User: What surface of the target, an AraC effector-binding domain-containing protein from Bacillota, does this 67-residue minibinder cover?

Target: MEYQIEVREIEPVRVVFMKYRGIVAKANKVFPNVFKSVRGKTNGAPFFSYQSMNPKTGFGELELCVPTEEIPAGNGIEVKEMPRIKAICVTHRGSYETIELAYAAIDEYAAVHELRLAAPFREVFIKGPGMIFKGNPAQYITEIQFPIMEG

Starting binder: QNEFYKDFTPEQKKIVEELEKEKEKLKKKYGADNAEKIEEKFKEVVAKYPDKNFMGLISGGNPASLQ

Predicted complex (target, then binder):
């Protein structure tokens, strides 16, 4: 798969979120609670913000985020403003089973350009499965935003 | 069944049932293995509903969903 790679600044965004520590694939059991906490409009695509993720086990430490200006309702739902970051950005089109290719492309780009990657990195779910209707995984669209340290 | 389905309002549950029926109609019309066409037409059906947050939650539009 050939990726278009872009380094750009990501503007601050207010999110409601829930902390999650566990198998990332199982986060779907809790992520709907974050959506349900928003009693109004959202301000863009939801995303996961990863402090860490073990690709061999699928275990991660992450925040399950929904952009919104609304005040959340519900226990365990927090609010913060995500910072401005400069990040390597790659859009992955297709099933999550192949998303490792996008991360490999980011790693290669960083190595070639001598850029230092930082946490947390984000997976922005531009188009993904719904809670009831999963859609076609071949048509999913996920943007990975991997911060870099300023040299 | 999704464990959050029990928390839907009666109107929301009716919308889900209507969409399930529409998706079955699309599968019969285009063939169950024509996923691309079925999803294209299903999106057109979903777009007709006014509650965009709920429709995004259940069908994967913006504000989309989980892996």
């Amino acid at each position: 798969m050939e990726y278009q790679i872009e380094v750009r600044e990501i503007e601050p965004v207010r999110v409601v979120f829930m902390k999650y520590r566990g198998i990332v694939a199982k986060a779907n059991k809790v992520f709907p609670n974050v959506f349900k906490s928003v009693r109004g409009k959202t301000n863009g695509a939801p995303f996961f913000s990863y402090q860490s993720m073990n690709p061999k086990t699928g275990f991660g430490e992450l925040e399950l985020c929904v952009p919104t200006e609304e005040i959340p309702a519900g226990n365990g739902i927090e609010v913060k403003e995500m910072p401005r970051i400069k990040a390597i950005c790659v859009t992955h089109r297709g099933s999550y089973e192949t998303i490792e290719l996008a991360y490999a492309a980011i790693d290669e780009y960083a190595a070639v350009h001598e850029l230092r990657l930082a946490a947390p990195f984000r997976e922005v779910f531009i188009k993904g499965p719904g809670m009831i209707f999963k859609g076609n995984p071949a048509q999913y669209i996920t943007e990975i935003q991997f911060p870099i340290m300023e040299g | 069944q999704n464990e959050f389905y029990k928390d839907f309002t009666p109107e929301q549950k009716k919308i889900v049932e209507e969409l399930e029926k529409e998706k079955e109609k699309l599968k019969k019309k285009y063939g169950a293995d024509n996923a691309e066409k079925i999803e294209e037409k299903f999106k057109e059906v979903v777009a007709k509903y006014p509650d965009k947050n709920f429709m995004g939650l259940i069908s994967g539009g913006n504000p989309a969903s989980l892996q």

Model: It covers a loop bearing the target's hydrophobic Met131, Ile132 and Phe133, and a neighbouring helix carrying Pro32, Phe35 and Lys36. All structures and binding outcomes here are computed predictions, not measurements.

User: Is p.Lys43Asn + p.Gln67Glu predicted to improve on the starting binder?

Model: No, they are roughly equal, so the start stays. Binder Lys43, in helix 3, sits near the target's Lys127. Asparagine removes that like-charge pairing but hardly reaches the lysine. Binder position 67 makes no lasting contact either way.

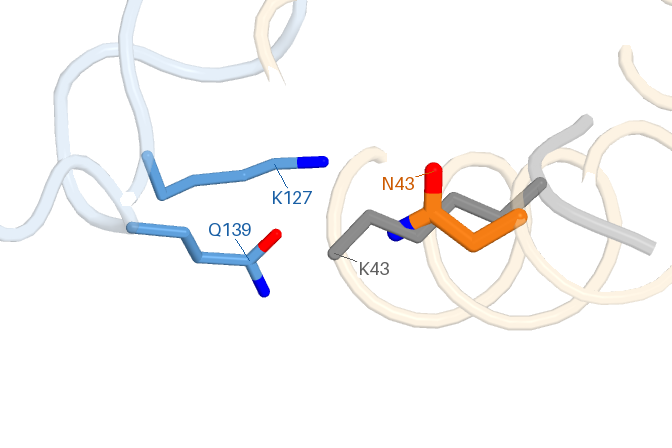
The p.Lys43Asn site, with the old side chain gray, the new one orange, and target Lys127 and Gln139 blue. Here and below, any dashes link polar atoms that lie close in one sampled model; the text goes by what most predictions agree on, which may be fewer bonds.

User: True or false: p.Leu19Ile + p.Lys43Asn and the start are predicted to bind about equally.

Model: True, so neither mutation is kept. In binder helix 2, isoleucine rests against target Phe133 as its isomer leucine does. Asn43 again removes the like charge, and binder Glu39 gains a salt bridge to target Lys127, without net benefit.

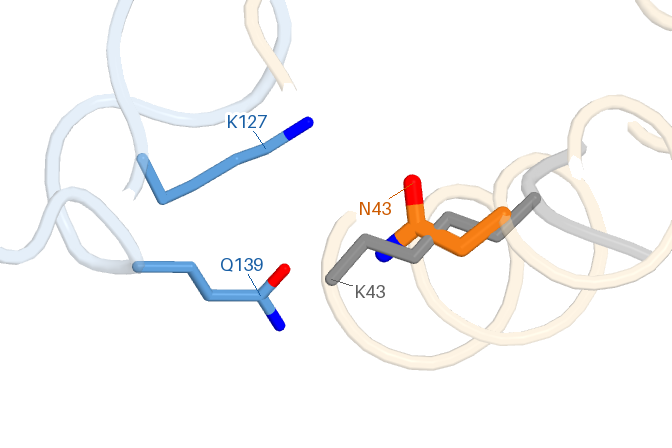
The p.Lys43Asn site with target Lys127 and Gln139.

User: Would p.Glu20Lys + p.Gly61Phe make predicted binding worse or better?

Model: Better, making this the best design so far. Binder loop residue Gly61 has no stable contact, whereas phenylalanine lies against target Lys127, plausibly using the lysine's hydrocarbon stem. Position 20, in binder helix 2, touches target Phe133 with either charge. The ring seems the likelier contributor, but the mutations are not separated.

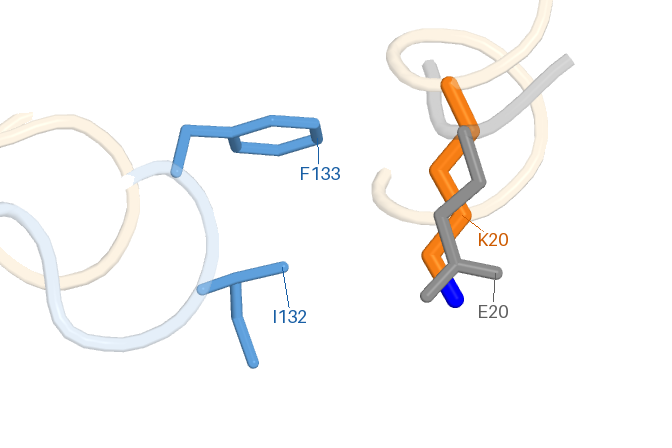
The p.Glu20Lys site with target Ile132 and Phe133.

User: Is p.Ser59Phe + p.Asn62Pro a predicted improvement on that design?

Model: No, a large step backward. The backbone of Ser59, in binder helix 4, hydrogen-bonds to target Lys127; phenylalanine trades this for contact with target Phe133. In the following binder loop, proline, which lacks an amide hydrogen, loses Asn62's backbone bond to target Ile126. Either loss could matter.

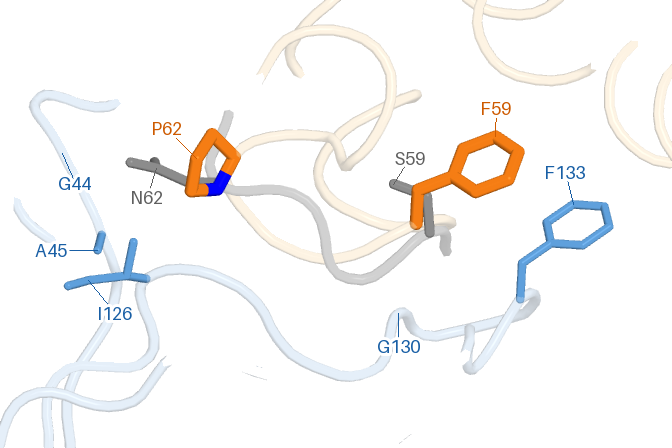
The p.Ser59Phe + p.Asn62Pro sites with target Gly44, Ala45, Ile126, Gly130 and Phe133.

User: Claim: p.Lys23Arg + p.Phe42Tyr about matches the best design so far in predicted binding. True or false?

Model: True, and the best is unchanged. Arginine in binder helix 2 leans on target Phe133, which lysine only grazes. In helix 3, tyrosine keeps phenylalanine's contact with that same ring, its hydroxyl offering no evident advantage.

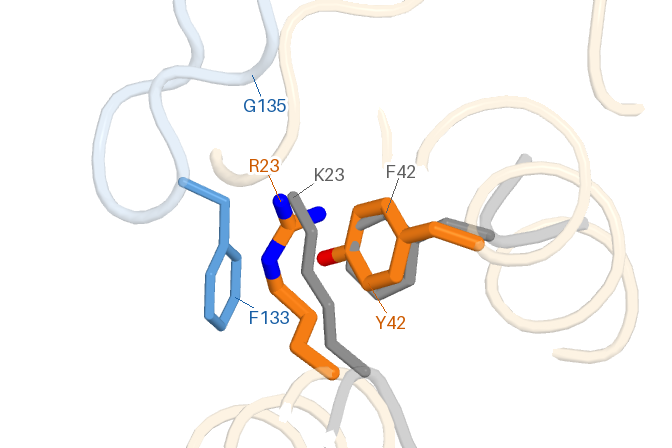
The p.Lys23Arg + p.Phe42Tyr sites with target Phe133 and Gly135.

User: Hypothetically, would p.Gly56Phe + p.Asn62Ser bind worse or better?

Model: Better, in the prediction, and both mutations carry forward. Gly56 in binder helix 4 has no consistent partner, while phenylalanine reaches target Phe35, Pro46 and Phe125, a hydrophobic patch suited to an aromatic ring. Binder Ser62 keeps the backbone pairing with target Ile126, adding packing and a side-chain hydrogen bond to its backbone. Both changes may contribute.

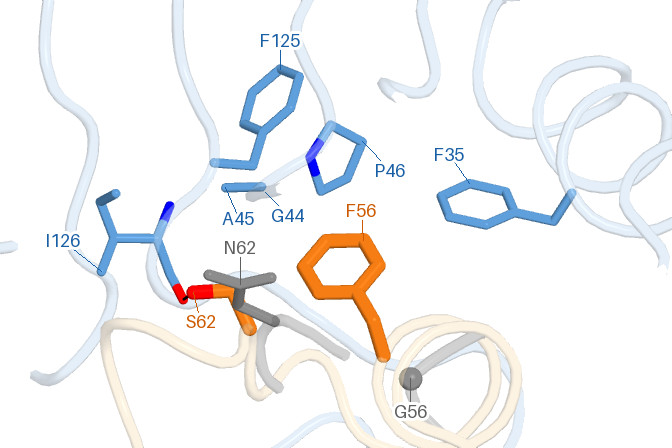
The p.Gly56Phe + p.Asn62Ser sites with target Phe35, Ala45, Pro46, Phe125 and Ile126.

User: Is p.Tyr5Phe + p.Phe61Leu expected to be an improvement?

Model: No, a major setback. Position 5, in binder helix 1, only brushes the target with either ring. Binder Leu61 still touches target Lys127, but binder Ser59 loses its hydrogen bond to that lysine. Perhaps a flat ring positions the lysine better than a branched chain does.

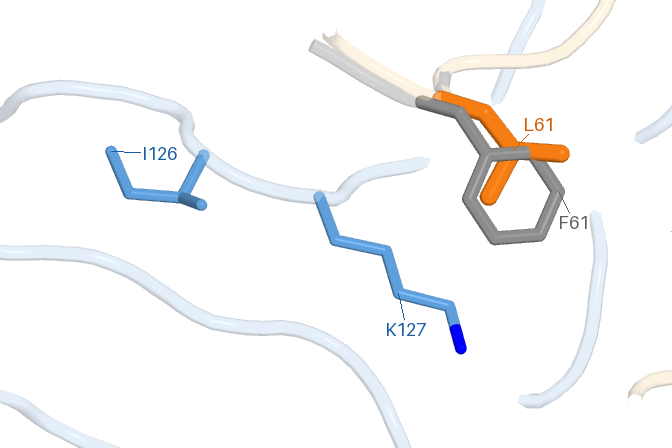
The p.Phe61Leu site with target Ile126 and Lys127.

User: True or false: p.Ile58Leu + p.Ser59Asn leaves predicted binding about the same.

Model: False; it is predicted to bind worse. In binder helix 4, Leu58 retains isoleucine's backbone bonds to target Ile132 and Phe133. Binder Asn59 keeps the bond to target Lys127 and adds contact with Phe133. These contacts hardly explain the decline, though binder Glu39 loses the salt bridge to Lys127 that it makes in the best design so far.

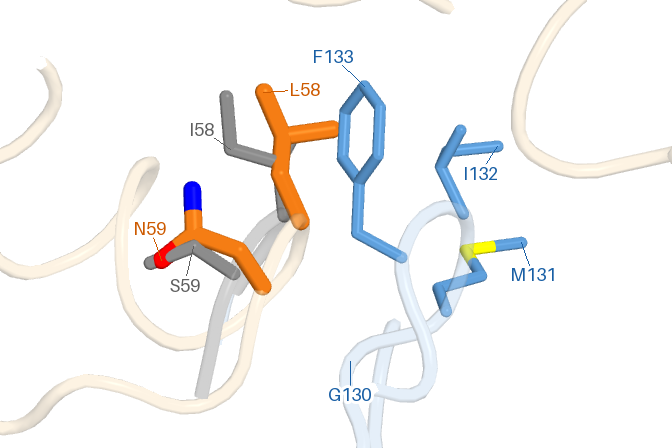
The p.Ile58Leu + p.Ser59Asn sites with target Gly130, Met131, Ile132 and Phe133.

User: Would p.Glu39Arg + p.Phe56Arg make modelled binding worse or better?

Model: Far worse. In binder helix 3, Arg39 hydrogen-bonds to target Gln139 but forfeits glutamate's salt bridge with Lys127. Binder Arg56 still meets target Phe35 and Pro46 but loses Phe125, and its charge probably suits that hydrophobic patch poorly. Binder Ser59 and Ser62 also lose backbone hydrogen bonds.

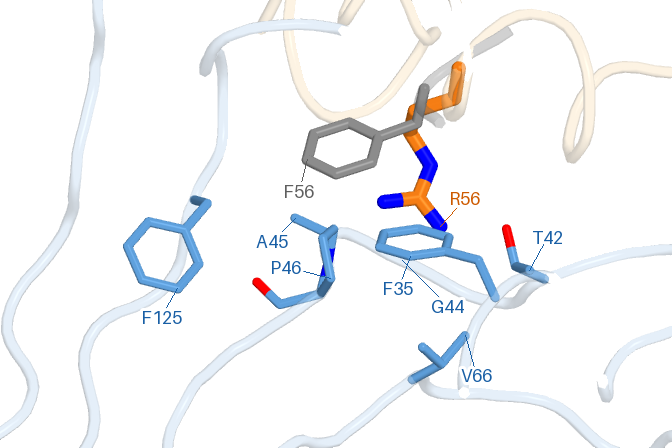
The p.Phe56Arg site with target Phe35, Pro46, Val66 and Phe125.

User: Does p.Phe8Ile + p.Ser59Met improve predicted binding?

Model: No, it falls sharply. Binder loop residue Phe8 only skims target Met131, and isoleucine holds no contact. Binder Met59, like phenylalanine earlier, lies against target Phe133 while losing the bond to Lys127, suggesting that bulk here disturbs the backbone's placement.

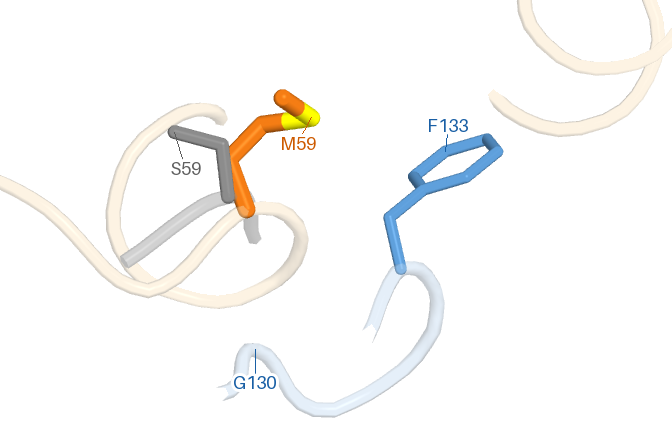
The p.Ser59Met site with target Gly130 and Phe133.

User: Claim: p.Glu39Asn + p.Asn53His is predicted to bind about as well as the best design so far. True or false?

Model: False; its predicted binding is worse. In binder helix 4, His53 preserves asparagine's hydrogen bonds to the backbone of target Phe35 and Val38, and adds packing on both. Neutral Asn39 in the binder still touches target Gln139 but cannot form the salt bridge to Lys127, a loss that may outweigh the added packing.

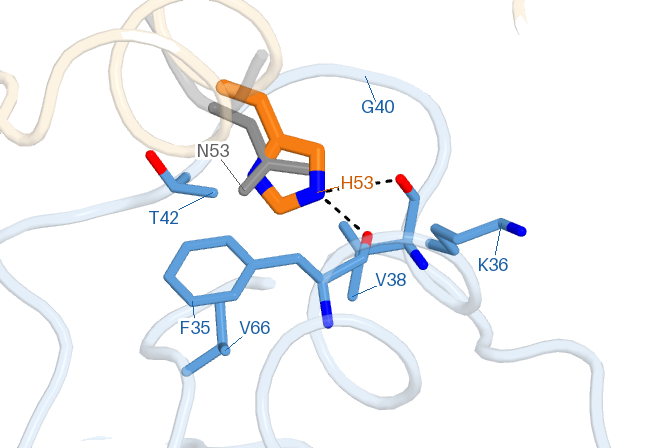
The p.Asn53His site with target Phe35, Val38, Gly40 and Thr42.

User: Would p.Phe4Trp + p.Ser59Phe be expected to bind worse or better?

Model: Much worse. In binder helix 1, tryptophan keeps Phe4's contacts with target Pro32, Asn33 and Met131 and adds Lys29, while binder Asp7 loses its salt bridge to target Lys36. Binder Phe59 again exchanges the bond to target Lys127 for contact with Phe133, so tryptophan cannot be judged alone.

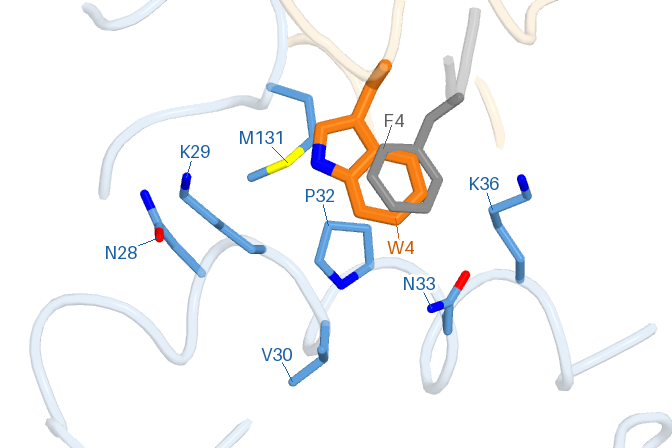
The p.Phe4Trp site with target Lys29, Pro32, Asn33, Lys36 and Met131.

User: Is p.Glu39Lys + p.Gly60Asp predicted to be an improvement?

Model: No, a long step backward. The binder cannot be placed reliably, so its new contacts are unknown. Lysine reverses the charge that pairs with target Lys127. Binder loop residue Gly60 bonds backbone to backbone with target Gly128, a close approach that may leave no room for aspartate.

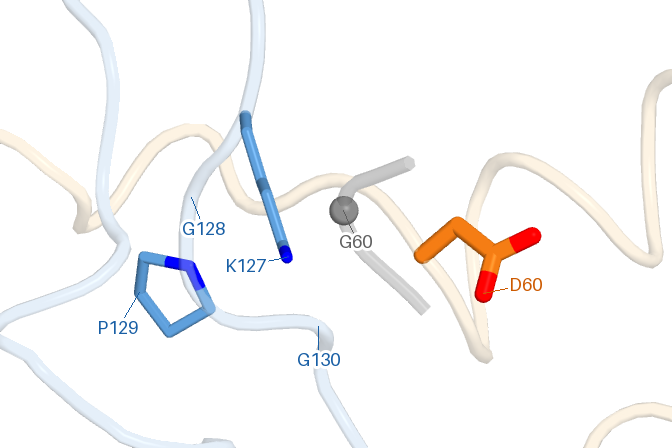
The p.Gly60Asp site with target Lys127, Gly128, Pro129 and Gly130.

User: True or false: p.Ala64Glu + p.Ser65Leu leaves computed binding roughly unchanged.

Model: False; it is predicted to bind better and becomes the best design so far. In the binder's tail, Leu65 gives up serine's hydrogen bond to target Ile126 but nestles against both Ile126 and Lys127. Binder Glu64 touches Ile126 less than alanine does, and binder Pro63 gains contact with target Gly44. Broader nonpolar packing may explain the pair's gain.

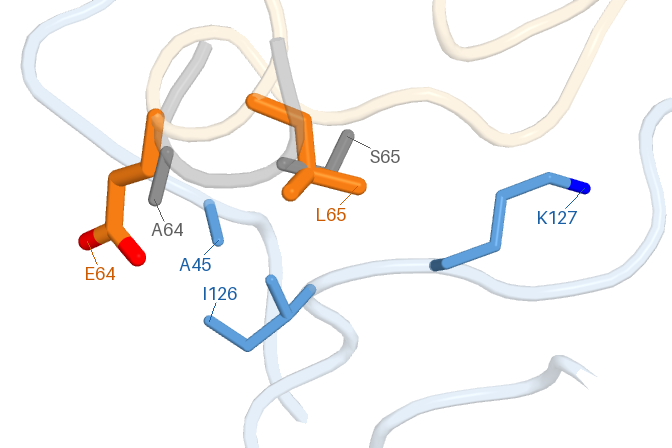
The p.Ala64Glu + p.Ser65Leu sites with target Ala45, Ile126 and Lys127.

User: Hypothetically, would p.Glu39Leu + p.Ser59His make binding worse or better?

Model: Far worse, by prediction, with no trustworthy arrangement from which to read contacts. Binder Glu39 and Ser59 both engage target Lys127 beforehand. Leucine cannot supply the charge, and histidine may crowd the space serine occupies beside target Phe133.

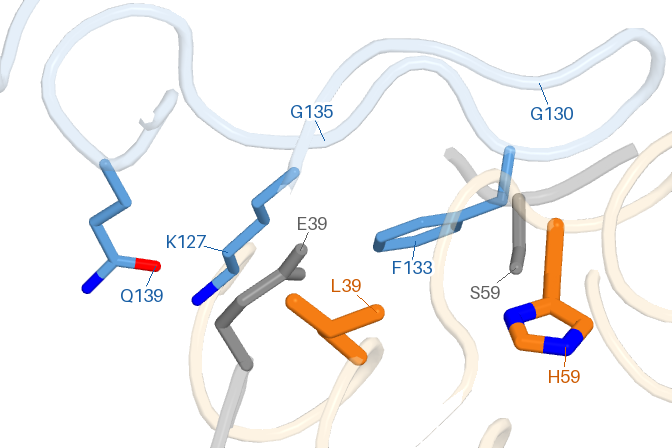
The p.Glu39Leu + p.Ser59His sites with target Lys127, Gly130, Phe133 and Gln139.

User: Is p.Glu39Phe + p.Phe56Tyr predicted to beat the best design so far?

Model: No, it falls far behind. Binder Phe39 loses glutamate's contacts with target Lys127 and Gln139. Binder Tyr56 keeps target Phe35 and Pro46 but loses Phe125, perhaps because its hydroxyl fits poorly there. The binder also shifts on the target, further blurring each mutation's role.

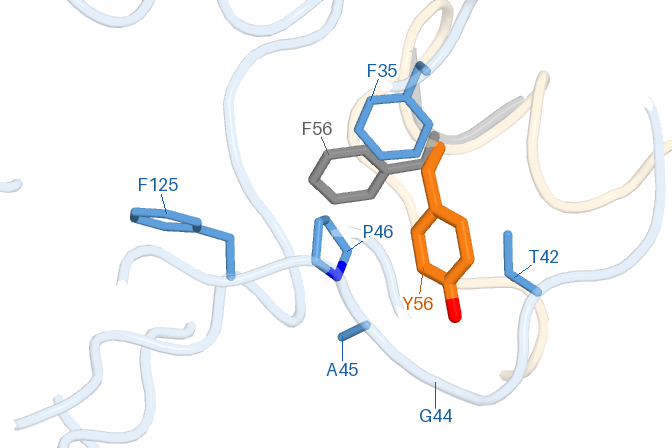
The p.Phe56Tyr site with target Phe35, Thr42, Pro46 and Phe125.

User: Which design is best overall?

Model: The one carrying p.Glu20Lys + p.Gly56Phe + p.Gly61Phe + p.Asn62Ser + p.Ala64Glu + p.Ser65Leu. It is predicted to bind far better than the start, with a confidently modelled interface.

Its sequence: QNEFYKDFTPEQKKIVEELKKEKEKLKKKYGADNAEKIEEKFKEVVAKYPDKNFMFLISGFSPELLQ

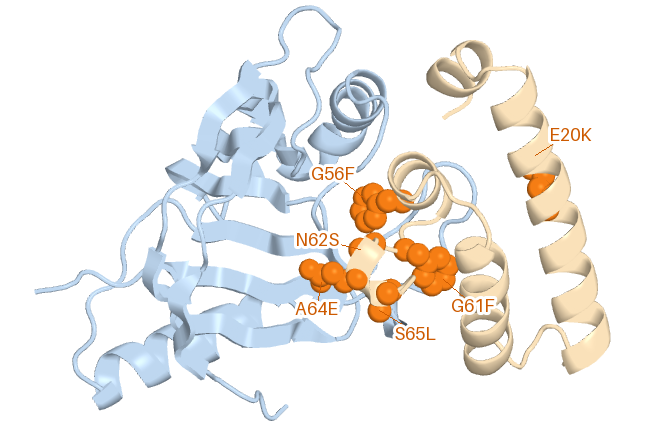
The whole final complex, with the target pale blue, the binder pale orange, and side chains that differ from the start as orange spheres.

User: What does this target want from a binder?

Model: The predictions favor a binder whose residues 57 to 62 run along the target's Ile126 to Phe133, held by backbone hydrogen bonds, with small side chains at Ser59, Gly60 and Ser62. Around these they favor hydrophobic groups: binder Phe56 on target Phe35, Pro46 and Phe125, binder Phe61 on target Lys127, and binder Leu65 on target Ile126 and Lys127. The binder's Phe4, Leu19, Phe42, Leu57 and Ile58 cover the target's hydrophobic loop, and an acidic residue at binder position 39 complements target Lys127.

Because the mutations come in pairs, single-position lessons remain inferences. Still, the predictions disfavor designs that enlarge binder Ser59 or Gly60, put proline at 62, remove the negative charge at 39, swap Phe61 for leucine, or make Phe56 more polar.